# A helical minibinder against FliW, change by change

The target is the flagellar assembly factor FliW from Natranaerobiales, shown here as a stretch that may be only one domain of the protein. FliW proteins are known for binding flagellin and helping to regulate flagellar assembly.

Target sequence: MKITSPHFGEIEVNEDKIITFPTGLIGFSDCKRYLLLEGEQGTPFWYLQSVEQEDLFFVMIDPTNFFEDYQIEPSSQDLAAIDLKESENAVILTLVTVPEQDIKSATVNLKGPVIINPDRRLGKQIVLHPSDYTTKHPLFNDQGTKARGAV

The binder is a 91-residue minibinder.

Starting design: QLVEITKKTARSYFGMVRLVIFFLVMRYAEENGEDLDLDEIQELAEEIFDEIYDEEEYEGLDDDTEVEVPVFNPGEIPRVLFILSELLRRR

The two are predicted to dock like this:
Amino acid sequence: MKITSPHFGEIEVNEDKIITFPTGLIGFSDCKRYLLLEGEQGTPFWYLQSVEQEDLFFVMIDPTNFFEDYQIEPSSQDLAAIDLKESENAVILTLVTVPEQDIKSATVNLKGPVIINPDRRLGKQIVLHPSDYTTKHPLFNDQGTKARGAV
Amino acid sequence: QLVEITKKTARSYFGMVRLVIFFLVMRYAEENGEDLDLDEIQELAEEIFDEIYDEEEYEGLDDDTEVEVPVFNPGEIPRVLFILSELLRRR
Repeated sequence: MKITSPHFGEIEVNEDKIITFPTGLIGFSDCKRYLLLEGEQGTPFWYLQSVEQEDLFFVMIDPTNFFEDYQIEPSSQDLAAIDLKESENAVILTLVTVPEQDIKSATVNLKGPVIINPDRRLGKQIVLHPSDYTTKHPLFNDQGTKARGAV
Repeated sequence: QLVEITKKTARSYFGMVRLVIFFLVMRYAEENGEDLDLDEIQELAEEIFDEIYDEEEYEGLDDDTEVEVPVFNPGEIPRVLFILSELLRRR
């Protein structure tokens, strides 16, 4: 089957590539089936494209590429929801929010990561409790290229 | 390549394209030893975006209006980097 993505144009949907989110994403509980698409080589972005609503997609990053100290321990219930026992086997991605007019102010939701079991193709957005991580952490360093700290 | 999407969807798509261009500018500057702050990176990214897209073409349309928008595909990356190299040479 084919879908038309605003980002990729026409793409072919392969059933064995679909990741099921049994409870959806926060605010989008009715959309449960997604493709996880790698961004262009040399960029850090991943895209979660709904196969049920063609105009719905999310931008994500691997948080360890931006925040060296980012570490999470999903609960046993959250891991079980995606058929995992060990957190080391989860793919962990975080959602990026981009203000329309101010890209340098983009944020990443470090408190609500997406966890994925790639072998079972199951995913869940979790909420870390208790956690000092925030939902609107700055994606980019205020010093730009000068500090080279938040690559 | 063009896709037909609502103006509302195009707005979100343009935000994502700007994010990609912004990152490409930032990485290029780091790799080439350019000393740019975030405001400068954003200005360059917007200049590059404006070379590729004419967002004013959609002004005044209702959010539900379907518009044709160029797809930002892998082939655009070399064009982004070329425009960027030209802009940096003029500084």

Everything below is computed, structures and outcomes alike: each result is a predicted shift in binding, and none has been measured.

## How the starting design sits

Most of the modelled interface belongs to the binder's first helix. Leu19, Phe22 and Phe23 lie along its middle. Leu19 reaches the target's Phe45, Val98, Ile103 and Phe140, Phe22 covers Ile103, Lys104 and Phe140, and Phe23 sits against Thr43, Pro44, Phe45 and Phe66. Nearer the start of the helix, Met16 rests on His7, Tyr47, Phe57 and Val59, while Tyr13 lies against Pro6 and His7 and hydrogen-bonds to the backbone of Pro6. Arg11 pairs with Glu100.

The second helix adds a more polar edge. Asp39 forms a salt bridge with the target's Lys104, Gln42 hydrogen-bonds to Asp102 and to the backbone of Ile103 and Lys104, and Leu38 covers Lys104, Phe140 and Asn141. This design is the first reference.

## Phenylalanine 23 to isoleucine

Phe23, in the middle of the first helix, lies against the target's Thr43, Pro44, Phe45 and Phe66. The change swaps its aromatic ring for a smaller, branched aliphatic chain.

Under this change, the interface is predicted to become neither stronger nor weaker, and the reference stays as it was. Ile23 keeps Thr43 and Phe45, gives up Pro44 and Phe66, and picks up Phe140. Both side chains are hydrophobic, which probably explains why the exchange costs so little.

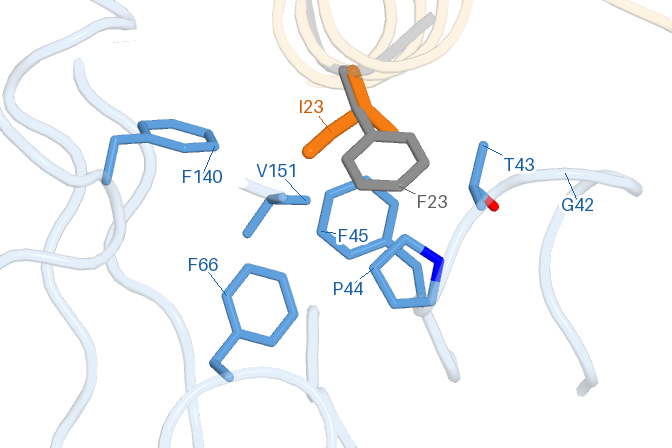
The phenylalanine 23 to isoleucine change, with the old side chain gray, the new one orange and target residues including Thr43, Phe45 and Phe140 blue. Dashes in these pictures mark polar contacts in a single prediction; some don't hold up in repeat predictions, and the text doesn't count them.

## Leucine 19 to valine

Leu19 sits one helical turn before Phe23 and touches the target's Phe45, Val98, Ile103 and Phe140. Valine is one carbon shorter.

When this change is introduced into the reference, binding to the target is predicted to decline, so it is not kept. Val19 still meets Phe45, Val98 and Ile103 but no longer reaches Phe140, and Leu38 loses Phe140 too. Arg11 also drops its salt bridge with Glu100. The shorter side chain probably fills this greasy patch less well.

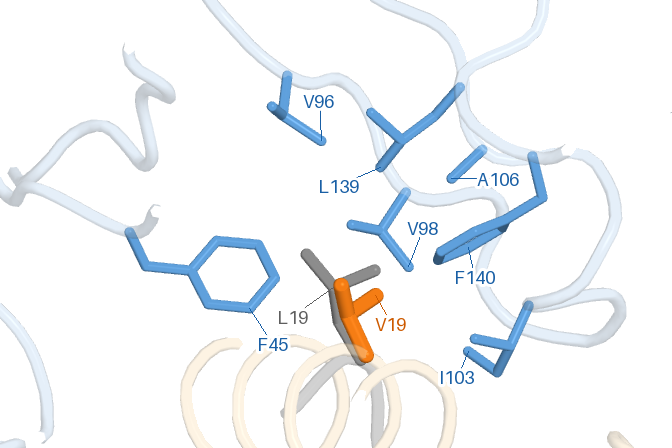
The leucine 19 to valine change beside the target's Phe45, Val98, Ile103 and Phe140.

## Tyrosine 13 to glycine, with isoleucine 41 to methionine

Tyr13, early in the first helix, packs against the target's Pro6 and His7 and hydrogen-bonds to the backbone of Pro6. Ile41, in the second helix, only grazes Thr145. Here both change at once.

Should the pair be adopted, the target is predicted to be held far more weakly; the reference stands. Gly13 makes no lasting contact, and Met41 still just grazes Thr145. The whole binder shifts in the model, with Ile5, Thr9 and Arg11 losing Pro6, Asp55 and Glu100 respectively. Glycine has no side chain to offer the target, a likely part of the loss, though the two changes are not separated.

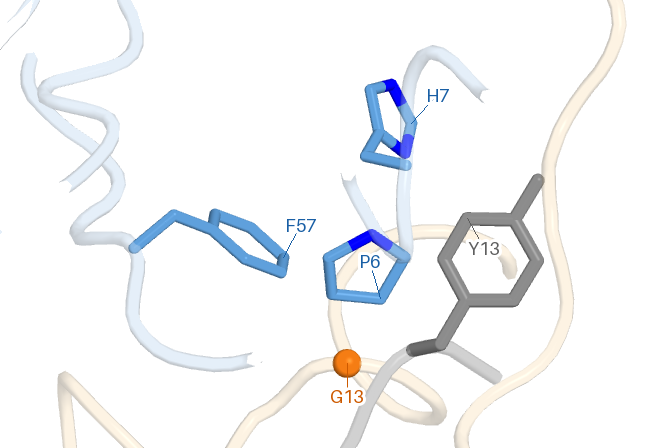
The tyrosine 13 to glycine change, with the target's Pro6, His7 and Phe57.

## Leucine 19 to alanine, phenylalanine 23 to tyrosine and arginine 27 to lysine

These three positions lie along one stretch of the first helix. Leu19 touches the target's Phe45, Val98, Ile103 and Phe140; Phe23 touches Thr43, Pro44, Phe45 and Phe66; and Arg27 hydrogen-bonds to the backbone of Gly42.

Under this triple change, the interface is predicted to become weaker, and the mutant is set aside. Ala19 retains only Val98. Tyr23 keeps all of its predecessor's contacts and adds Thr145, while Lys27 loses the hydrogen bond and merely brushes Thr145. The small alanine probably leaves much of the patch uncovered, but the lysine may contribute as well.

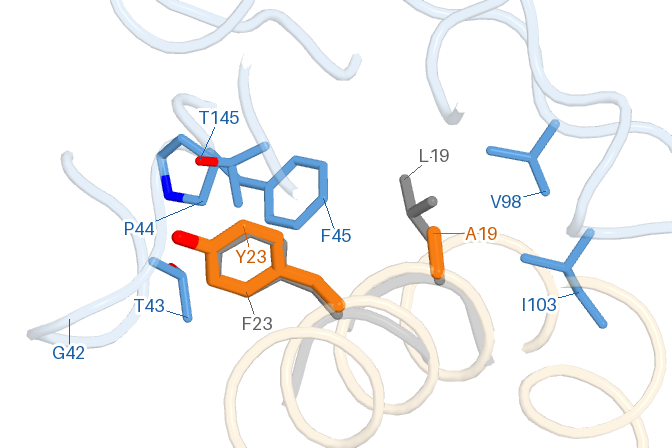
The leucine 19 to alanine and phenylalanine 23 to tyrosine changes, near the target's Thr43, Phe45, Val98 and Ile103.

## Glycine 15 to valine

Gly15, in the first helix, comes near the target's Val98 and Ile103 without really engaging either. Valine gives this spot a side chain.

When this change is introduced into the reference, binding to the target is predicted to improve, and the mutant becomes the new reference. Val15 now rests on Val98 and Gln101. Elsewhere Val3 gains Gly9 and Ala29 gains Thr145, while Arg11 loses its salt bridge with Glu100. The likely benefit is added hydrophobic surface beside Val98. Since this is a single change, the predicted gain can be assigned to it.

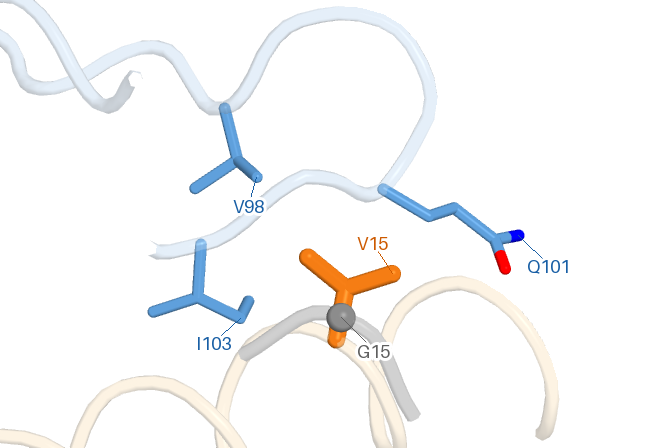
The glycine 15 to valine change, with the target's Val98, Gln101 and Ile103.

## Tyrosine 13 to aspartate, leucine 38 to phenylalanine and aspartate 39 to asparagine

Tyr13 holds the target's Pro6 and His7, as before. In the second helix, Leu38 covers Lys104, Asn141 and Asp142, and Asp39 forms its salt bridge with Lys104.

Should all three be adopted, the target is predicted to be held far more weakly, and the reference is unchanged. The model of this mutant is too uncertain for its contacts to be read. Asparagine is uncharged, so it cannot form a salt bridge with Lys104, but how much each change contributes is unknown.

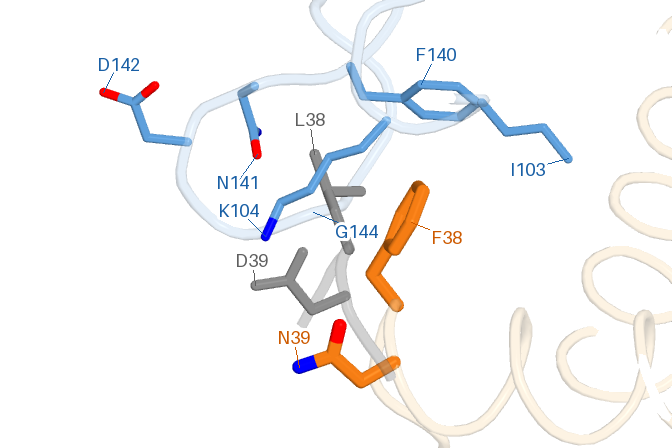
The leucine 38 to phenylalanine and aspartate 39 to asparagine changes, with the target's Lys104, Phe140 and Asn141.

## Isoleucine 5 to lysine, glutamate 34 to lysine and leucine 38 to phenylalanine

Ile5, in the first strand, lightly touches the target's Thr4 and Pro6. Glu34, in the loop after the first helix, hydrogen-bonds to Thr145 through its own backbone. Leu38 covers Lys104, Asn141 and Asp142.

Under these changes, the interface is predicted to become far weaker, and the mutant is dropped. Again no trustworthy arrangement emerges, so there are no new contacts to compare. Two added positive charges near a target surface that carries lysines of its own may be unhelpful, but the result cannot be divided among the three.

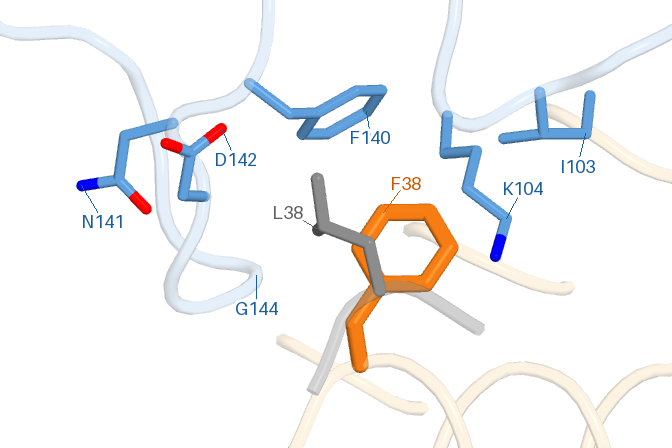
The leucine 38 to phenylalanine change, with the target's Lys104, Phe140, Asn141 and Asp142.

## Leucine 19 to phenylalanine

In the current reference, Leu19 touches the target's Phe45, Ile103 and Phe140. This change enlarges it to an aromatic ring.

When it is introduced into the reference, binding to the target is predicted to decline, and leucine stays. Yet Phe19 gains contacts, adding Val96, Val98, Ala106 and Leu139 to the original three, and Thr9 gains a hydrogen bond to Asp55. The one listed loss is Met16's contact with His7. The contacts therefore don't explain the result; perhaps the ring is simply too bulky for the space.

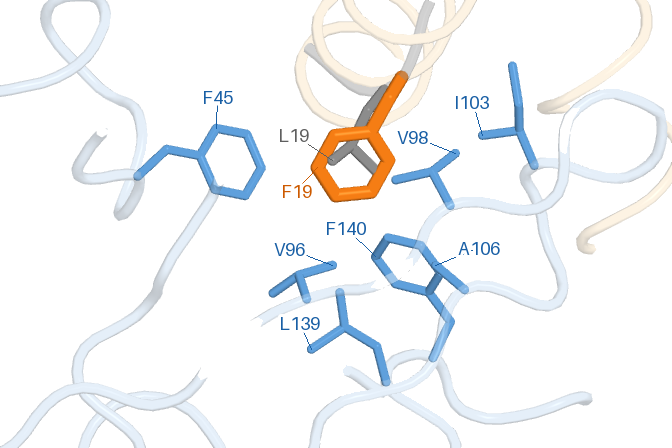
The leucine 19 to phenylalanine change among the target's Phe45, Val96, Ile103 and Phe140.

## Leucine 19 to phenylalanine, with phenylalanine 23 to methionine

The same enlargement at 19 now comes with a flexible, non-aromatic side chain at 23, where Phe23 touches the target's Thr43, Pro44 and Phe45.

Should both be adopted, the target is predicted to be held more weakly, and the reference remains. Phe19 makes the same broad set of contacts as it does alone. Met23 gives up Thr43 and gains Phe140. Arg11 regains its salt bridge with Glu100, but Val3 loses Gly9 and Met16 loses His7 and Tyr47. Phenylalanine 19 is predicted to be unfavorable on its own, so it probably accounts for at least part of the decline.

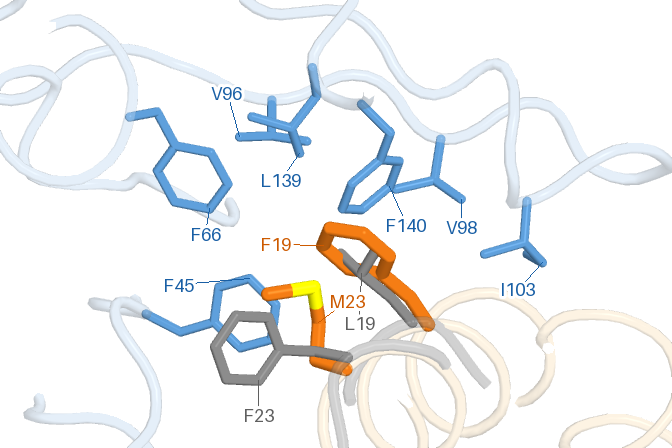
The leucine 19 to phenylalanine and phenylalanine 23 to methionine changes, with the target's Phe45, Val98 and Phe140.

## Phenylalanine 23 to methionine, with methionine 26 to glutamine

Phe23 again touches the target's Thr43, Pro44 and Phe45. Met26, further along the first helix, rests on Phe140, and glutamine makes that position polar.

Under this pair, the interface is predicted to become weaker, so neither change is carried forward. Met23 loses Thr43 but reaches Phe66 and Phe140. Gln26 trades Phe140 for a hydrogen bond to Thr145, while Ala29 and Glu34 both lose their contacts with that threonine. A polar side chain is a poorer partner for Phe140, which may matter here, but the two changes are not separated.

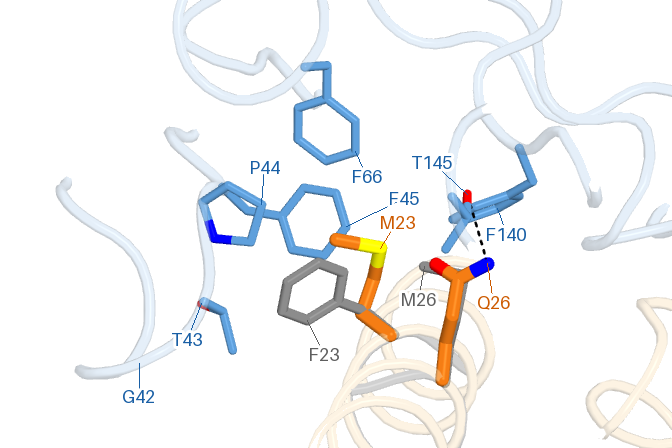
The phenylalanine 23 to methionine and methionine 26 to glutamine changes, with the target's Phe45, Phe66, Phe140 and Thr145.

## Arginine 27 to glutamate, leucine 38 to phenylalanine and isoleucine 41 to serine

Arg27 lies against the target's Gly42 and hydrogen-bonds to its backbone. Leu38 covers Lys104, Asn141 and Asp142, and Ile41 barely reaches Thr145.

When these changes are introduced into the reference, binding to the target is predicted to decline sharply; the reference holds. Glu27 forms a salt bridge with Lys146, Phe38 moves to Lys104, Phe140 and Gly144, and Ser41 touches nothing consistently. Phe22 loses Lys104, and both Ala29 and Glu34 lose Thr145. The new salt bridge evidently does not make up for the rest, and the contacts don't show which change does the most harm.

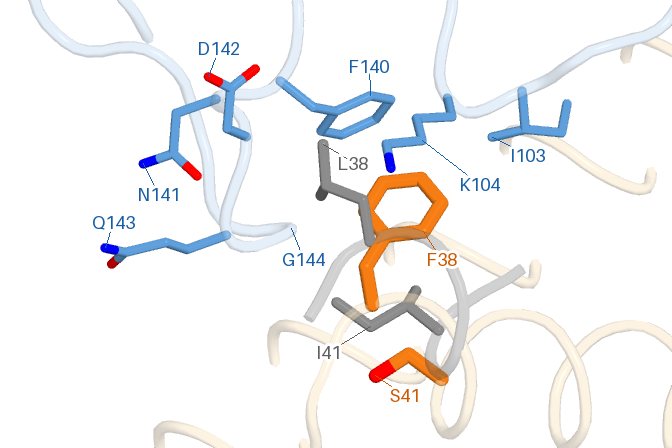
The leucine 38 to phenylalanine and isoleucine 41 to serine changes, with the target's Lys104, Phe140 and Thr145.

## Phenylalanine 22 to methionine, phenylalanine 23 to leucine and leucine 38 to aspartate

Phe22 covers the target's Ile103, Lys104 and Phe140, Phe23 covers Thr43, Pro44 and Phe45, and Leu38 covers Lys104, Asn141 and Asp142. Two aromatic rings and one aliphatic side chain are replaced together.

Should the three be adopted, the target is predicted to be held far more weakly, and the mutant goes no further. Its modelled placement is too unsure to yield contacts. Aspartate 38 would bring a negative charge close to the target's Asp142, a plausible penalty, though the loss of both rings may count as much.

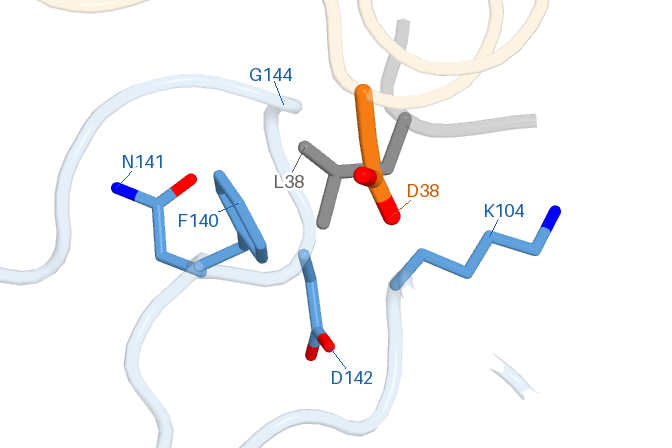
The leucine 38 to aspartate change, with the target's Lys104, Phe140, Asn141 and Asp142.

## Arginine 11 to glycine, tyrosine 13 to histidine and valine 71 to serine

In this reference Arg11 only skims the target's Gln101. Tyr13 makes its usual contacts with Pro6 and His7, and Val71, in a loop, passes close to Pro6, His7 and Gly9.

Under these changes, the interface is predicted to become weaker, and the reference is kept. His13 preserves all of tyrosine's contacts and adds a hydrogen bond to His7. Gly11 pairs backbone to backbone with Phe57, and Ser71 grazes only His7. Val3, Thr9 and Met16 lose Gly9, Asp55 and His7, while Leu2, Ile5 and Thr6 find new partners. With position 13 so well preserved, the cause may lie elsewhere, but the contacts don't settle it.

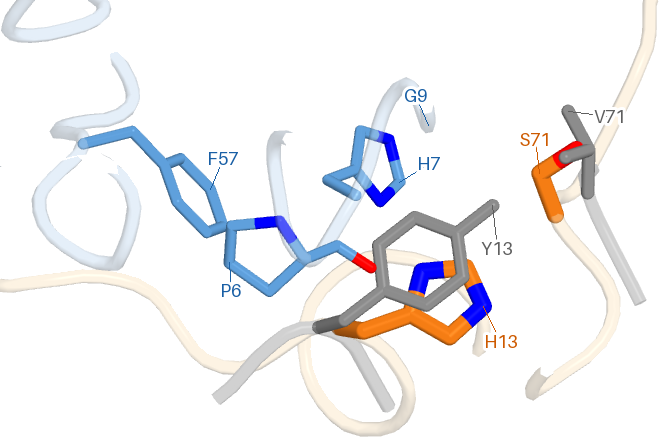
The tyrosine 13 to histidine and valine 71 to serine changes, with the target's Pro6, His7, Gly9 and Phe57.

## Serine 12 to arginine, methionine 16 to threonine and phenylalanine 23 to tyrosine

All three sit in the first helix. Ser12 touches the target's Phe57; Met16 touches His7, Tyr47, Phe57 and Val59; Phe23 touches Thr43, Pro44 and Phe45.

When these changes are introduced into the reference, binding to the target is predicted to improve, and the mutant takes over as the reference. Arg12 keeps Phe57 and hydrogen-bonds to the backbone of Asp55 and Phe57. Thr16 retains only Tyr47 and Val59. Tyr23 holds its predecessor's contacts and adds Phe66, while Arg27 loses Gly42. Arginine's long, polar side chain is a likely contributor, but the three share the credit.

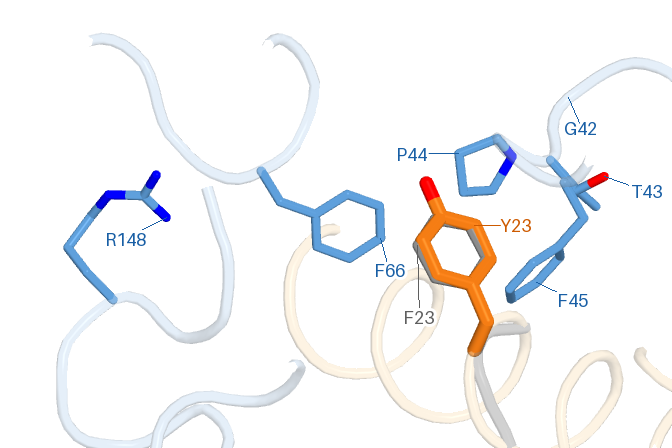
The phenylalanine 23 to tyrosine change, with the target's Thr43, Pro44, Phe45 and Phe66.

## Tyrosine 13 to valine, with leucine 24 to tyrosine

Tyr13 still packs against the target's Pro6 and His7 and hydrogen-bonds to the backbone of Pro6. Leu24, in the first helix, makes only slight contact with Thr43.

Should both be adopted, the target is predicted to be held more tightly, and this mutant becomes the reference. Val13 gives up the hydrogen bond and His7 but sits against Pro6 and Phe57. Tyr24 packs against Thr43 and hydrogen-bonds to the backbone of Gln41. Ile5 and Thr9 gain Pro6, and Arg11 recovers its salt bridge with Glu100. Tyrosine's larger, partly polar side chain probably helps at 24, though the pair is never split.

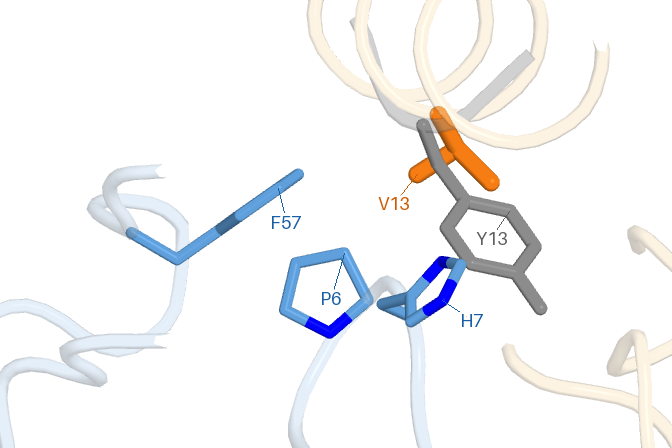
The tyrosine 13 to valine change, with the target's Pro6, His7 and Phe57.

## Glutamine 42 to glutamate

Gln42, in the second helix, packs against the target's Asp102 and Lys104 and hydrogen-bonds to the backbone of Ile103 and Lys104. Glutamate is nearly the same size but carries a negative charge.

Under this change, the interface is predicted to become neither stronger nor weaker, and glutamine stays. Glu42 gains a salt bridge with Lys104 and keeps the hydrogen bond to Ile103, but it also sits near the like-charged Asp102. Arg11 loses its salt bridge with Glu100. The attraction and repulsion around position 42 may roughly cancel.

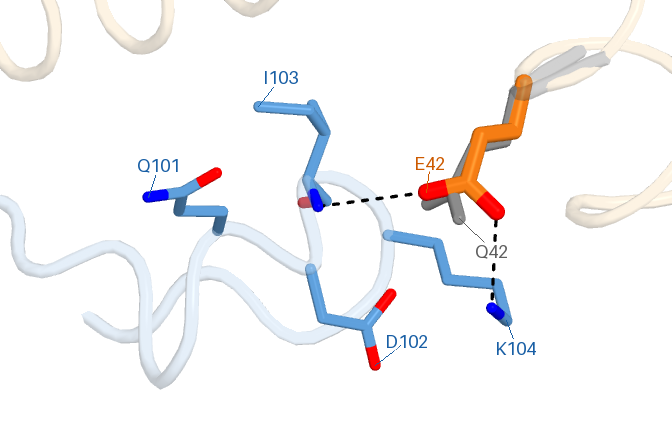
The glutamine 42 to glutamate change, with the target's Gln101, Asp102, Ile103 and Lys104.

## Aspartate 39 to tyrosine

Asp39, in the second helix, packs against the target's Lys104 and forms a salt bridge with it. Tyrosine replaces the charge with a large aromatic ring.

When this change is introduced into the reference, binding to the target is predicted to hold steady, and aspartate is retained. Tyr39 still packs against Lys104 without the salt bridge, and Arg11 again loses Glu100. Contact between the ring and the lysine may offset the lost charge pairing.

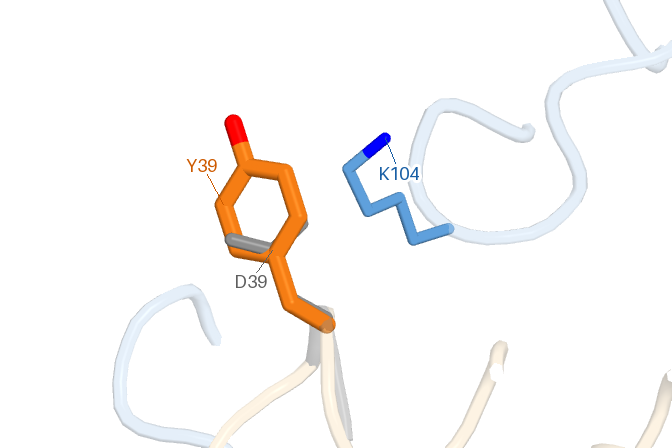
The aspartate 39 to tyrosine change beside the target's Lys104.

## The final design

The best design of the run is the mutant carrying valine 13 and tyrosine 24 on top of the earlier accepted changes. It differs from the start at six positions, all in the first helix: Arg12, Val13, Val15, Thr16, Tyr23 and Tyr24. Its predicted binding is far better than the starting design's, and its modelled interface is confident.

Final design: QLVEITKKTARRVFVTVRLVIFYYVMRYAEENGEDLDLDEIQELAEEIFDEIYDEEEYEGLDDDTEVEVPVFNPGEIPRVLFILSELLRRR

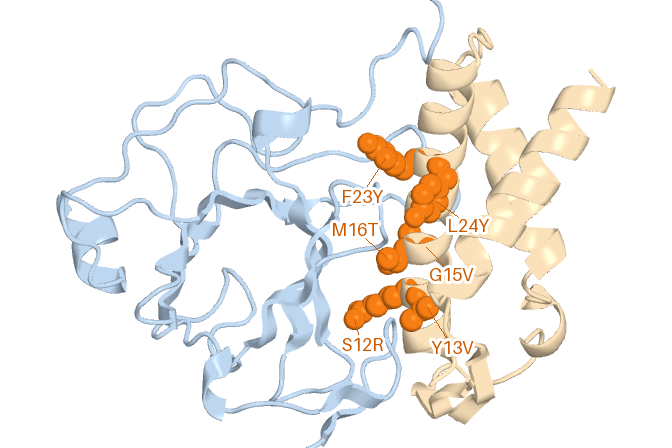
The whole final complex, with the target pale blue, the binder pale orange and the side chains that differ from the start shown as orange spheres.

## What this target wants from a binder

The predictions favor a first helix that presents a mostly hydrophobic face to the target's Phe45, Val98, Ile103 and Phe140. Leucine is the preferred side chain at position 19: valine and phenylalanine each do worse alone, and alanine does worse in company. Size matters there, and extra contacts do not guarantee a gain. Valine at 15 is the clearest improvement, because it is tested by itself.

Position 23 wants a hydrophobic or aromatic side chain against Thr43, Pro44 and Phe45. Isoleucine matches phenylalanine, and tyrosine appears in one weaker mutant and one stronger one, so its own effect stays open. Methionine and leucine appear only in weaker combinations.

Around the rim, the predictions favor side chains that reach the target's backbone, such as Arg12 toward Asp55 and Phe57 and Tyr24 toward Gln41, though both arrive with other changes. At 13, valine is part of a stronger pair, while glycine, aspartate and histidine occur only in weaker mutants. In the second helix, positions 39 and 42 are forgiving toward Lys104: tyrosine at 39 and glutamate at 42 change little.

The predictions advise against resizing Leu19. They also urge caution in replacing Leu38, since phenylalanine and aspartate there appear only in much weaker mutants, though never alone. The same caution applies to placing lysine at 5 and 34, or a polar side chain at 26 opposite Phe140.